# Designing a minibinder for a Novosphingobium BLUF domain-containing protein

Target, a BLUF domain-containing protein from Novosphingobium: MRLWKLSYTSVAVGSHDEALRQAHEICARSEDRNARIGVSSVLTLHRGRFAQVLEGPEDAVRAALRRIIGDPRHHSLTVLADAPLVSRRYGAWAMAYRDPRAFLSEQLDDILQQTADVVRAMKATWH

Starting minibinder: SSKKRRATIELEIPADDGDDEVEIQVFITLDENDNIIGILVLIDDPPDIDVDVFVNAEVDDDGYLNVDIRISVNGDEIERKYRIPLSALQ

Computed backbone of the complex, before any changes:
Amino acid sequence: MRLWKLSYTSVAVGSHDEALRQAHEICARSEDRNARIGVSSVLTLHRGRFAQVLEGPEDAVRAALRRIIGDPRHHSLTVLADAPLVSRRYGAWAMAYRDPRAFLSEQLDDILQQTADVVRAMKATWH
Amino acid sequence: SSKKRRATIELEIPADDGDDEVEIQVFITLDENDNIIGILVLIDDPPDIDVDVFVNAEVDDDGYLNVDIRISVNGDEIERKYRIPLSALQ
């Protein structure tokens, strides 16, 4: 079974207090499913922006992305990572989060490179 | 009923002159096999403050949840380390 990493950022719908409530609801609703399917996640809410990292079996992580894209509690979703993992450190997590004002330039460069790689891969399989 | 356990860490970091503060909450959820399955990080800060937060968490062989939180507030770095016995978790 191939391990997969997905990360994204998005903009929460509603006020700050609504976004806080949404963050707790997202985690509470996903915890039982994540335990059953071997997915682990880090969800961050800062200044109305969600950032999330998901790791687990490829099928499970990709299915989670489809649900996340359709979730009306946020918009303007941007995928930062969508790639295989060589291994998951059992019982270990690491996450980096920066103030959105300082983070945008570095993240945009990563997004542009990631987007180009995805387009290249799609063209190779499309023929 | 859920067999999951949860750790909660709450931090208040002074910003600027100490009247304002950055509030950080970290929730870590473990499954029945002591795997970390979810981390939620909530950051509530005043406007015009640059905040970076790094969270590293792992369960060691001795039955402890080890959490290392590194926070930068306007370039000033702060580190908080926690070693929590799994038996103390809800």
């Amino acid at each position: 079974m191939r391990l997969w990493k997905l990360s994204y950022t998005s903009v929460a719908v509603g006020s700050h207090d609504e976004a806080l409530r949404q963050a707790h609801e997202i985690c509470a609703r996903s915890e039982d499913r994540n335990a059953r399917i071997g997915v682990s996640s880090v969800l961050t809410l800062h200044r109305g922006r969600f950032a999330q990292v998901l790791e687990g079996p490829e099928d499970a992580v990709r299915a989670a992305l489809r649900r996340i894209i359709g979730d009306p509690r946020h918009h303007s979703l941007t995928v930062l990572a969508d790639a295989p993992l060589v291994s998951r450190r059992y019982g270990a997590w690491a996450m980096a989060y920066r103030d959105p004002r300082a983070f945008l330039s570095e993240q945009l460069d990563d997004i542009l490179q990631q987007t180009a790689d995805v387009v290249r891969a799609m063209k190779a399989t499309w023929h | 009923s859920s067999k999951k356990r949860r750790a909660t860490i709450e931090l208040e970091i002074p910003a600027d002159d100490g009247d304002d503060e950055v509030e950080i909450q970290v929730f870590i959820t473990l499954d029945e096999n002591d795997n970390i399955i979810g981390i939620l990080v909530l950051i509530d800060d005043p406007p015009d403050i640059d905040v970076d937060v790094f969270v590293n968490a792992e369960v060691d062989d001795d039955g402890y949840l080890n959490v290392d939180i590194r926070i930068s507030v306007n370039g000033d770095e702060i580190e908080r380390k926690y070693r929590i016995p799994l038996s103390a978790l809800q």

All structures and binding effects described here are computed, not measured.

## The binder's strands and adjoining loops

Problem: In the first trial, what does Lys4Leu/Asn56Leu do to the starting binder?

Solution: Predicted affinity rises. On binder strand 4, Asn56 only grazes the target, whereas leucine packs against the target's helical Met122, Lys123 and Trp126. In a binder loop, Leu4 still touches target Glu31 but gives up lysine's salt bridges to Glu31 and Asp32. The new hydrophobic packing probably drives the gain, though neither substitution is tested alone. This variant becomes the working design.

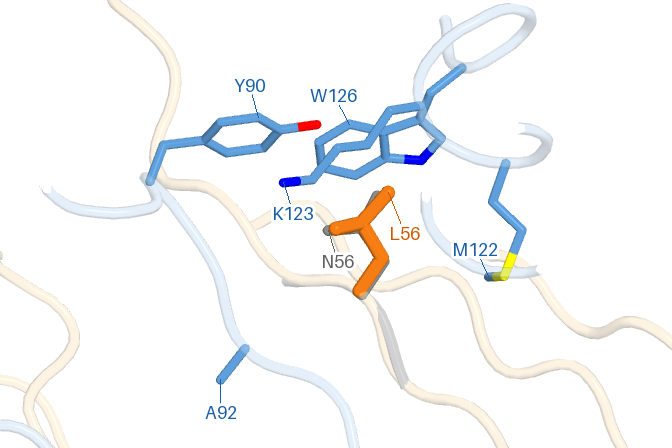
Asn56Leu near target Met122, Lys123 and Trp126, with the old binder laid onto the new pose (old side chain gray, new orange, target residues blue). These views use one predicted model apiece and draw its polar contacts as dashes; the description keeps to bonds found in a majority of the models.

Problem: How does the working design respond to Leu40Tyr/Glu58Ile?

Solution: Predicted affinity holds about level. On strand 3, Tyr40 keeps target Cys27 and Leu43 but trades Ala23 and His24 for Glu31. On strand 4, Ile58 leaves target Trp126 for Ala92, Val119 and Met122. These exchanges may cancel out, and neither substitution is kept.

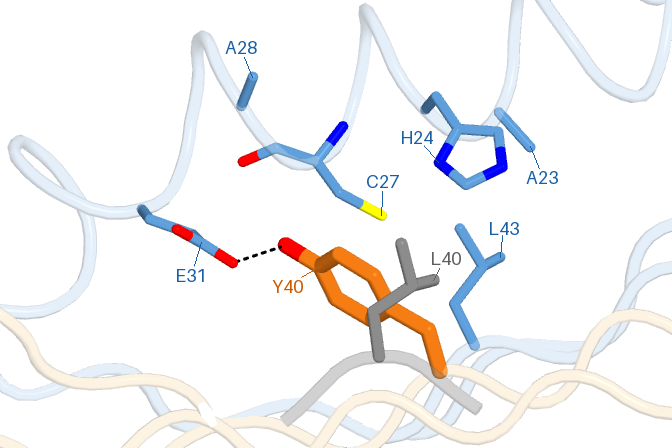
Leu40Tyr beside target Ala23, His24, Cys27, Glu31 and Leu43.

Problem: What follows from Ile49Val/Val51Ile, where a binder loop enters strand 4?

Solution: The pair raises predicted affinity. Val49 keeps the backbone hydrogen bond to target Arg47 and adds one to Arg101. Val51 makes little contact, but Ile51 pairs its backbone with target Asp99, and binder Asp50 gains a salt bridge to Arg101. The side chains may help by settling the backbone. Both join the working design.

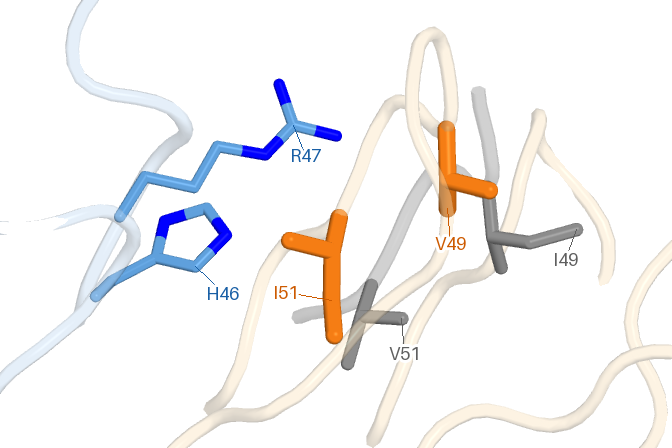
Ile49Val/Val51Ile near target His46 and Arg47.

Problem: Does Gln25Met/Asn66Asp make a difference?

Solution: Predicted affinity is essentially unchanged. Neither glutamine nor methionine at position 25, on strand 2, makes lasting contact with the target. On strand 5, Asp66 rests against target Trp126 as the similarly shaped asparagine does. The working design stays.

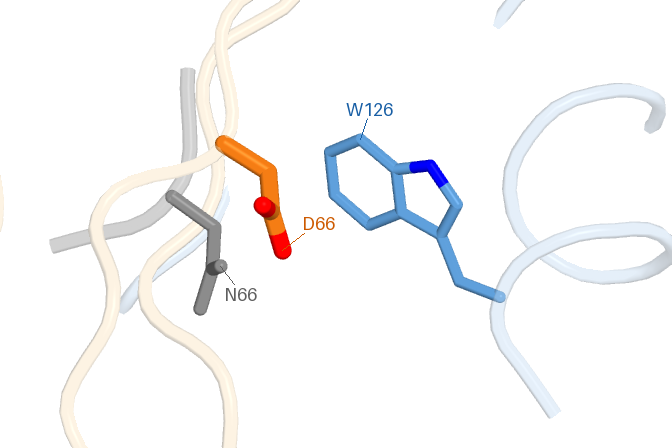
Asn66Asp beside target Trp126.

## Around the target's His24 helix

Problem: What is the effect of Ser2Pro/Leu42Val?

Solution: Predicted affinity falls, so the pair is dropped. Binder position 2, in the opening loop, has no stable contact either way. On strand 3, Leu42 reaches target Leu20, His24 and Leu45, while valine keeps only Leu20. The shorter side chain probably underfills this largely hydrophobic site.

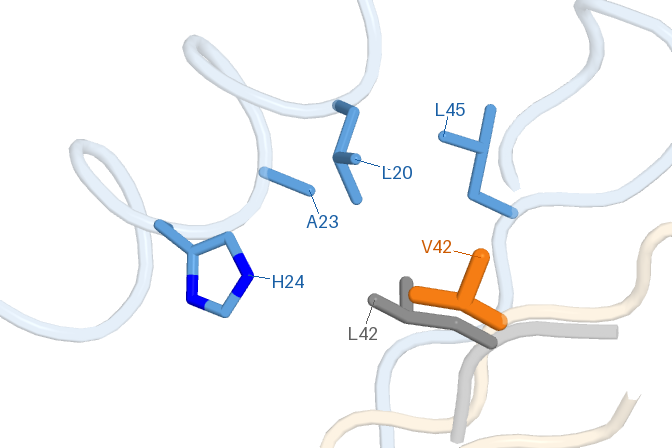
Leu42Val among target Leu20, Ala23, His24 and Leu45.

Problem: How does Phe27Arg/Asn66Asp compare with the working design?

Solution: Predicted affinity stays about the same. On strand 2, Arg27 largely gives up phenylalanine's packing on target His24, but binder Gln25 gains a hydrogen bond to that histidine, perhaps compensating. Asp66 again retains the contact with target Trp126. Neither substitution is carried forward.

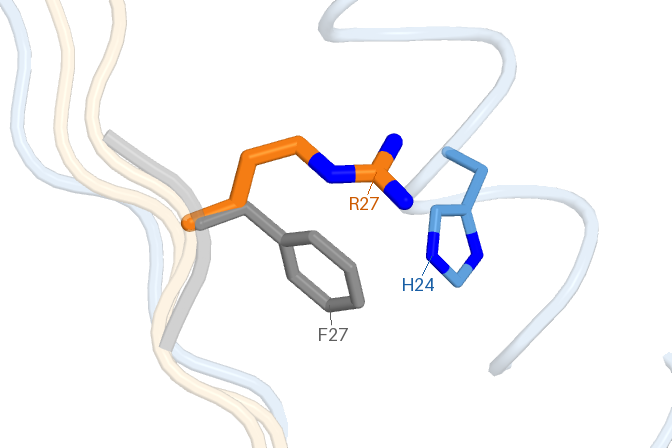
Phe27Arg beside target His24.

Problem: What happens with Ile39Lys/Leu40Ile, both on strand 3?

Solution: Predicted affinity falls sharply, and both are discarded. Lys39 preserves backbone pairing with target Ser41 and Leu43 but loses isoleucine's packing on Trp93. Ile40 keeps target Cys27 while losing Ala23, His24 and Leu43. A charge at a hydrophobic site and an earlier side-chain branch could each contribute.

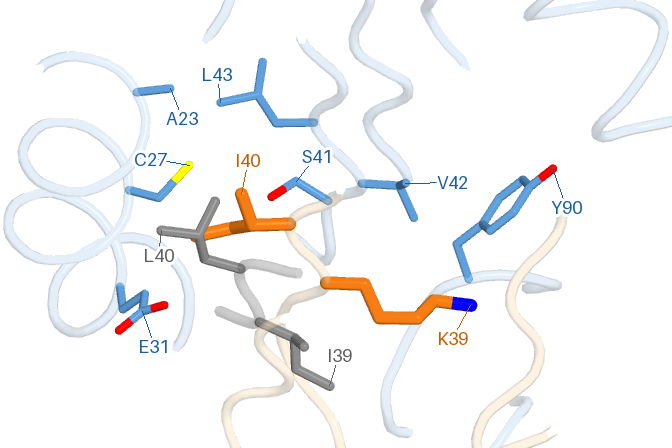
Ile39Lys/Leu40Ile near target Ala23, Cys27, Ser41, Val42 and Leu43.

Problem: Where does Phe27Leu/Pro46Gln leave the binder?

Solution: There is a large fall in predicted affinity. Leu27 still lies against target His24, but in the loop after strand 3, Gln46 loses proline's backbone hydrogen bond to target Arg47. The bonds from binder Val49 and Ile51 to target Arg101 and Asp99 also vanish. Proline's rigidity may organize this loop, though its role is not isolated. The working design stands.

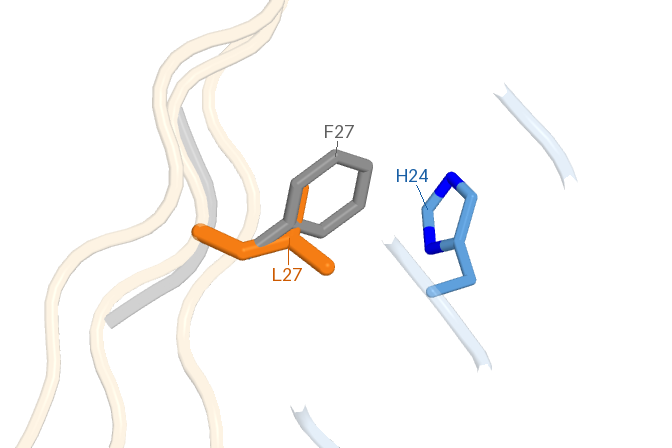
Phe27Leu beside target His24.

## Along the paired strands

Problem: What does Phe54Val/Glu58Asp do on strand 4?

Solution: Predicted affinity barely moves. Val54 retains target Ala96 but loses phenylalanine's reach to Val118 and Met122. Asp58 exchanges packing on target Gly91, Ala92 and Trp126 for a salt bridge to Lys123. That bridge and binder Leu56's new contact with target Val119 may offset the losses. The pair is not adopted.

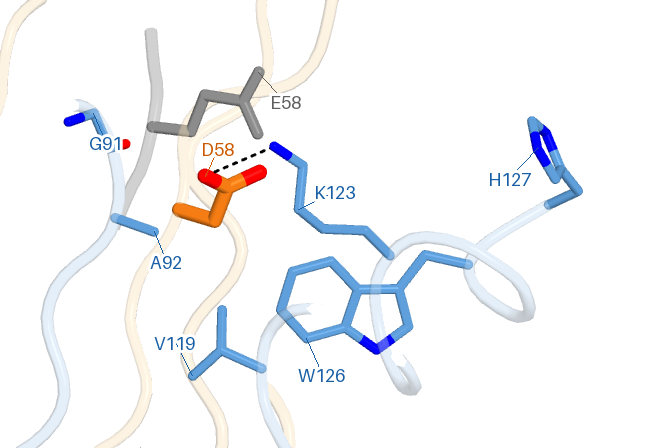
Glu58Asp near target Gly91, Ala92, Lys123 and Trp126.

Problem: How does Val41Ala/Arg70Gln fare?

Solution: It lowers predicted affinity and is set aside. On strand 3, Ala41 keeps the backbone pairing but loses valine's packing on target Thr44 and Met95. On strand 5, Gln70 lacks arginine's contact with target Met122, and binder Leu56 slips off target Lys123 and Trp126. Thinner packing from either shortened side chain could be responsible.

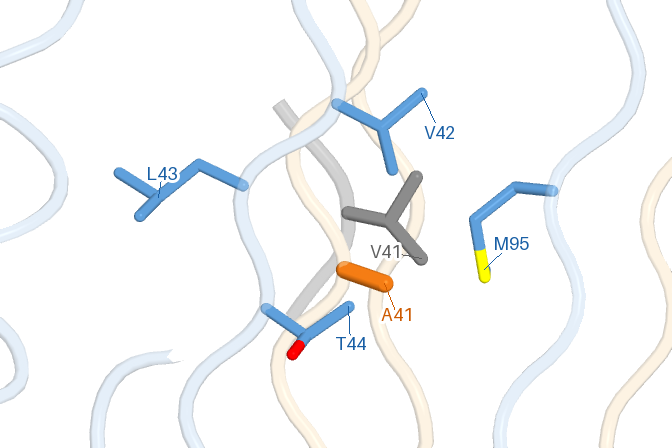
Val41Ala near target Val42, Leu43, Thr44 and Met95.

Problem: What comes of Val41Asn/Ile43Ser on strand 3?

Solution: Predicted affinity falls steeply, and no reliable bound structure emerges. In the working design, which is retained, Val41 covers target Thr44 and Met95, and Ile43 covers His46 and Tyr97. Polar replacements probably pack poorly here, and they also favor strand geometry less.

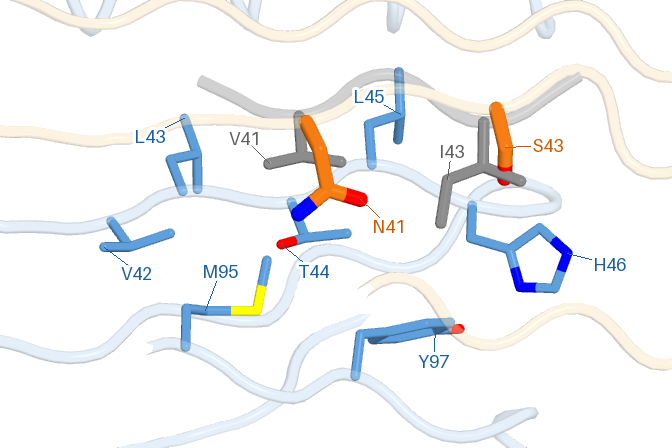
Val41Asn/Ile43Ser laid onto the earlier design's pose, near target Thr44, His46, Met95 and Tyr97.

Problem: What is the result of Ile37Met/Asp48Leu?

Solution: Predicted affinity falls a long way, so neither is kept. On strand 3, Met37 maintains backbone pairing with target Ser41 while its side chain shifts from Glu31 to Ala35. In the loop, Asp48 only brushes target Arg47 and Arg101, and leucine brushes Arg47. Losing a negative charge near arginines may matter, but the contacts do not explain so large a fall.

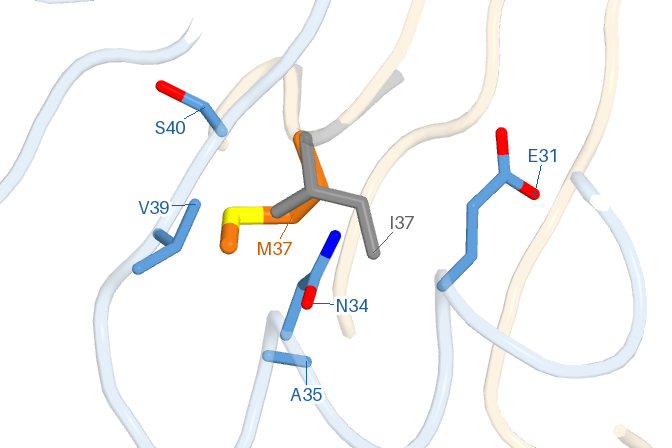
Ile37Met near target Glu31, Ala35 and Ser40.

## Around the target's Leu20 and Arg98

Problem: How does Leu4Val/Leu42Gln affect the working design?

Solution: A large fall in predicted affinity rules the pair out. Val4 scarcely reaches target Glu31. Gln42 keeps target Leu20 and hydrogen-bonds to His16, but loses His24 and Leu45. Binder Val49 and Asp50 also let go of target Arg101. A polar bond seems a poor replacement for leucine's packing.

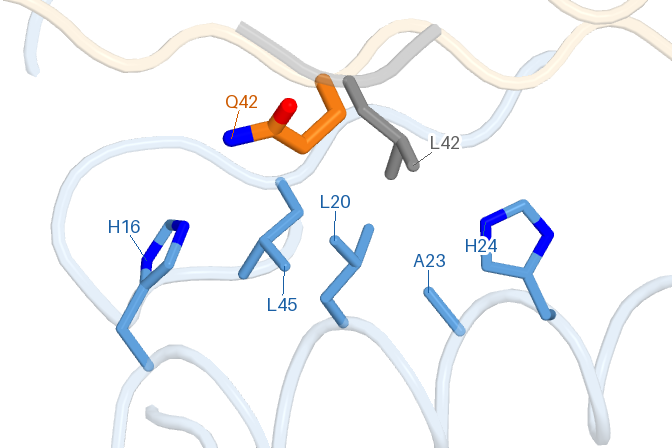
Leu42Gln among target His16, Leu20, His24 and Leu45.

Problem: What about Asp52Tyr/Glu58Phe on strand 4?

Solution: Predicted affinity falls heavily, and the binder cannot be placed with confidence. Tyrosine cannot reproduce Asp52's salt bridge to target Arg98, while phenylalanine puts a rigid ring where Glu58 meets target Gly91, Ala92 and Trp126. Either could contribute, and neither is kept.

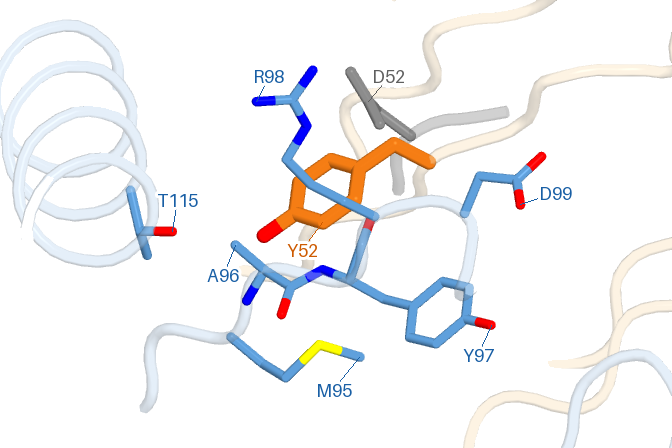
Asp52Tyr laid onto the earlier design's pose, near target Tyr97, Arg98 and Asp99.

Problem: And Asp52Gly/Glu58Lys?

Solution: Again predicted affinity falls sharply, with no dependable pose, and the working design remains. Gly52 removes the partner for target Arg98 and may loosen the strand, while Lys58 reverses a charge near target Lys123. Earlier variants with isoleucine or aspartate at 58 hold level, so suspicion falls on losing Asp52, without proof.

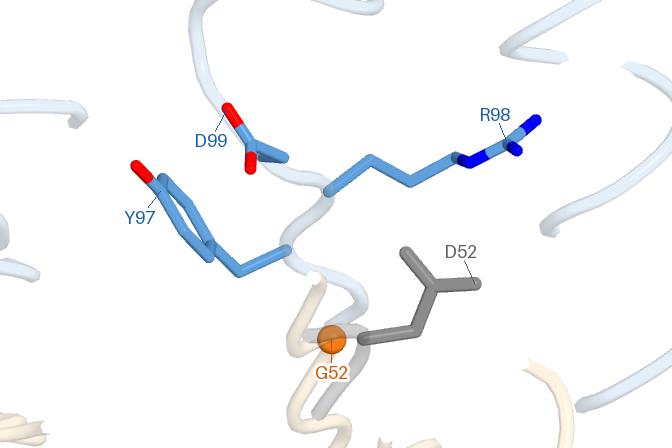
Asp52Gly laid onto the earlier design's pose, near target Tyr97, Arg98 and Asp99.

Problem: What does Leu42Phe/Asp50Asn bring?

Solution: It brings a large fall in predicted affinity and is not retained. Phe42 keeps target Leu20 and Leu45 but loses His24, as valine and glutamine do. Neutral Asn50 removes a like charge near target Asp99 but forfeits the salt bridge to Arg101. Poorer fit and the lost bridge are both plausible causes.

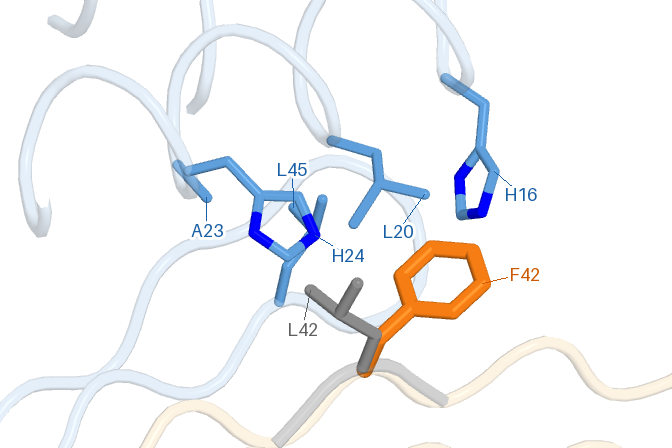
Leu42Phe among target Leu20, Ala23, His24 and Leu45.

## The whole interface

The best design carries Lys4Leu/Ile49Val/Val51Ile/Asn56Leu. Its predicted affinity is far above that of the starting binder, and its interface is modelled with confidence.

Final design: SSKLRRATIELEIPADDGDDEVEIQVFITLDENDNIIGILVLIDDPPDVDIDVFVLAEVDDDGYLNVDIRISVNGDEIERKYRIPLSALQ

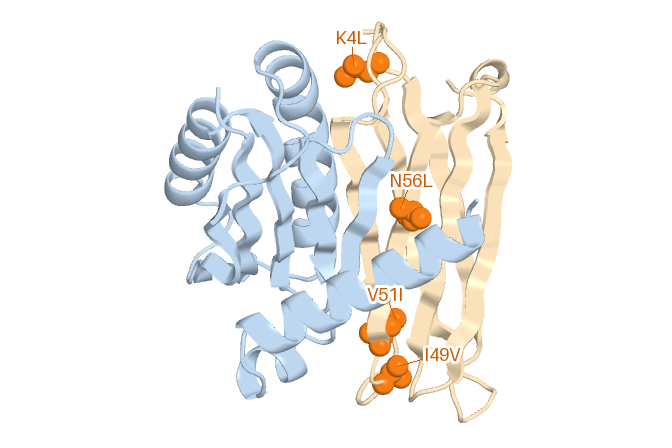
The final complex, with the target pale blue, the binder pale orange and side chains that differ from the start as orange spheres.

The predictions favor backbone pairing of binder strand 3 with target Ser41, Leu43 and Leu45, and of strand 4 with the target stretch from Gly91 to Asp99. Strand 3 is best served by hydrophobic side chains: isoleucine at 37, 39 and 43, valine at 41, and leucine at 42 against target Leu20, His24 and Leu45. Binder Leu56 adds favored packing on target Met122, Lys123 and Trp126.

Near the target's arginines, the predictions favor binder Pro46, Val49 and Ile51, with aspartates at 48, 50 and 52. Binder positions 25, 27, 40, 54, 58 and 66 tolerate some substitutions. Because every trial changes two residues, these preferences are inferences. They argue against making strand 3's packing residues polar or smaller, reshaping Leu42, or removing the acidic side chains near target Arg98 and Arg101.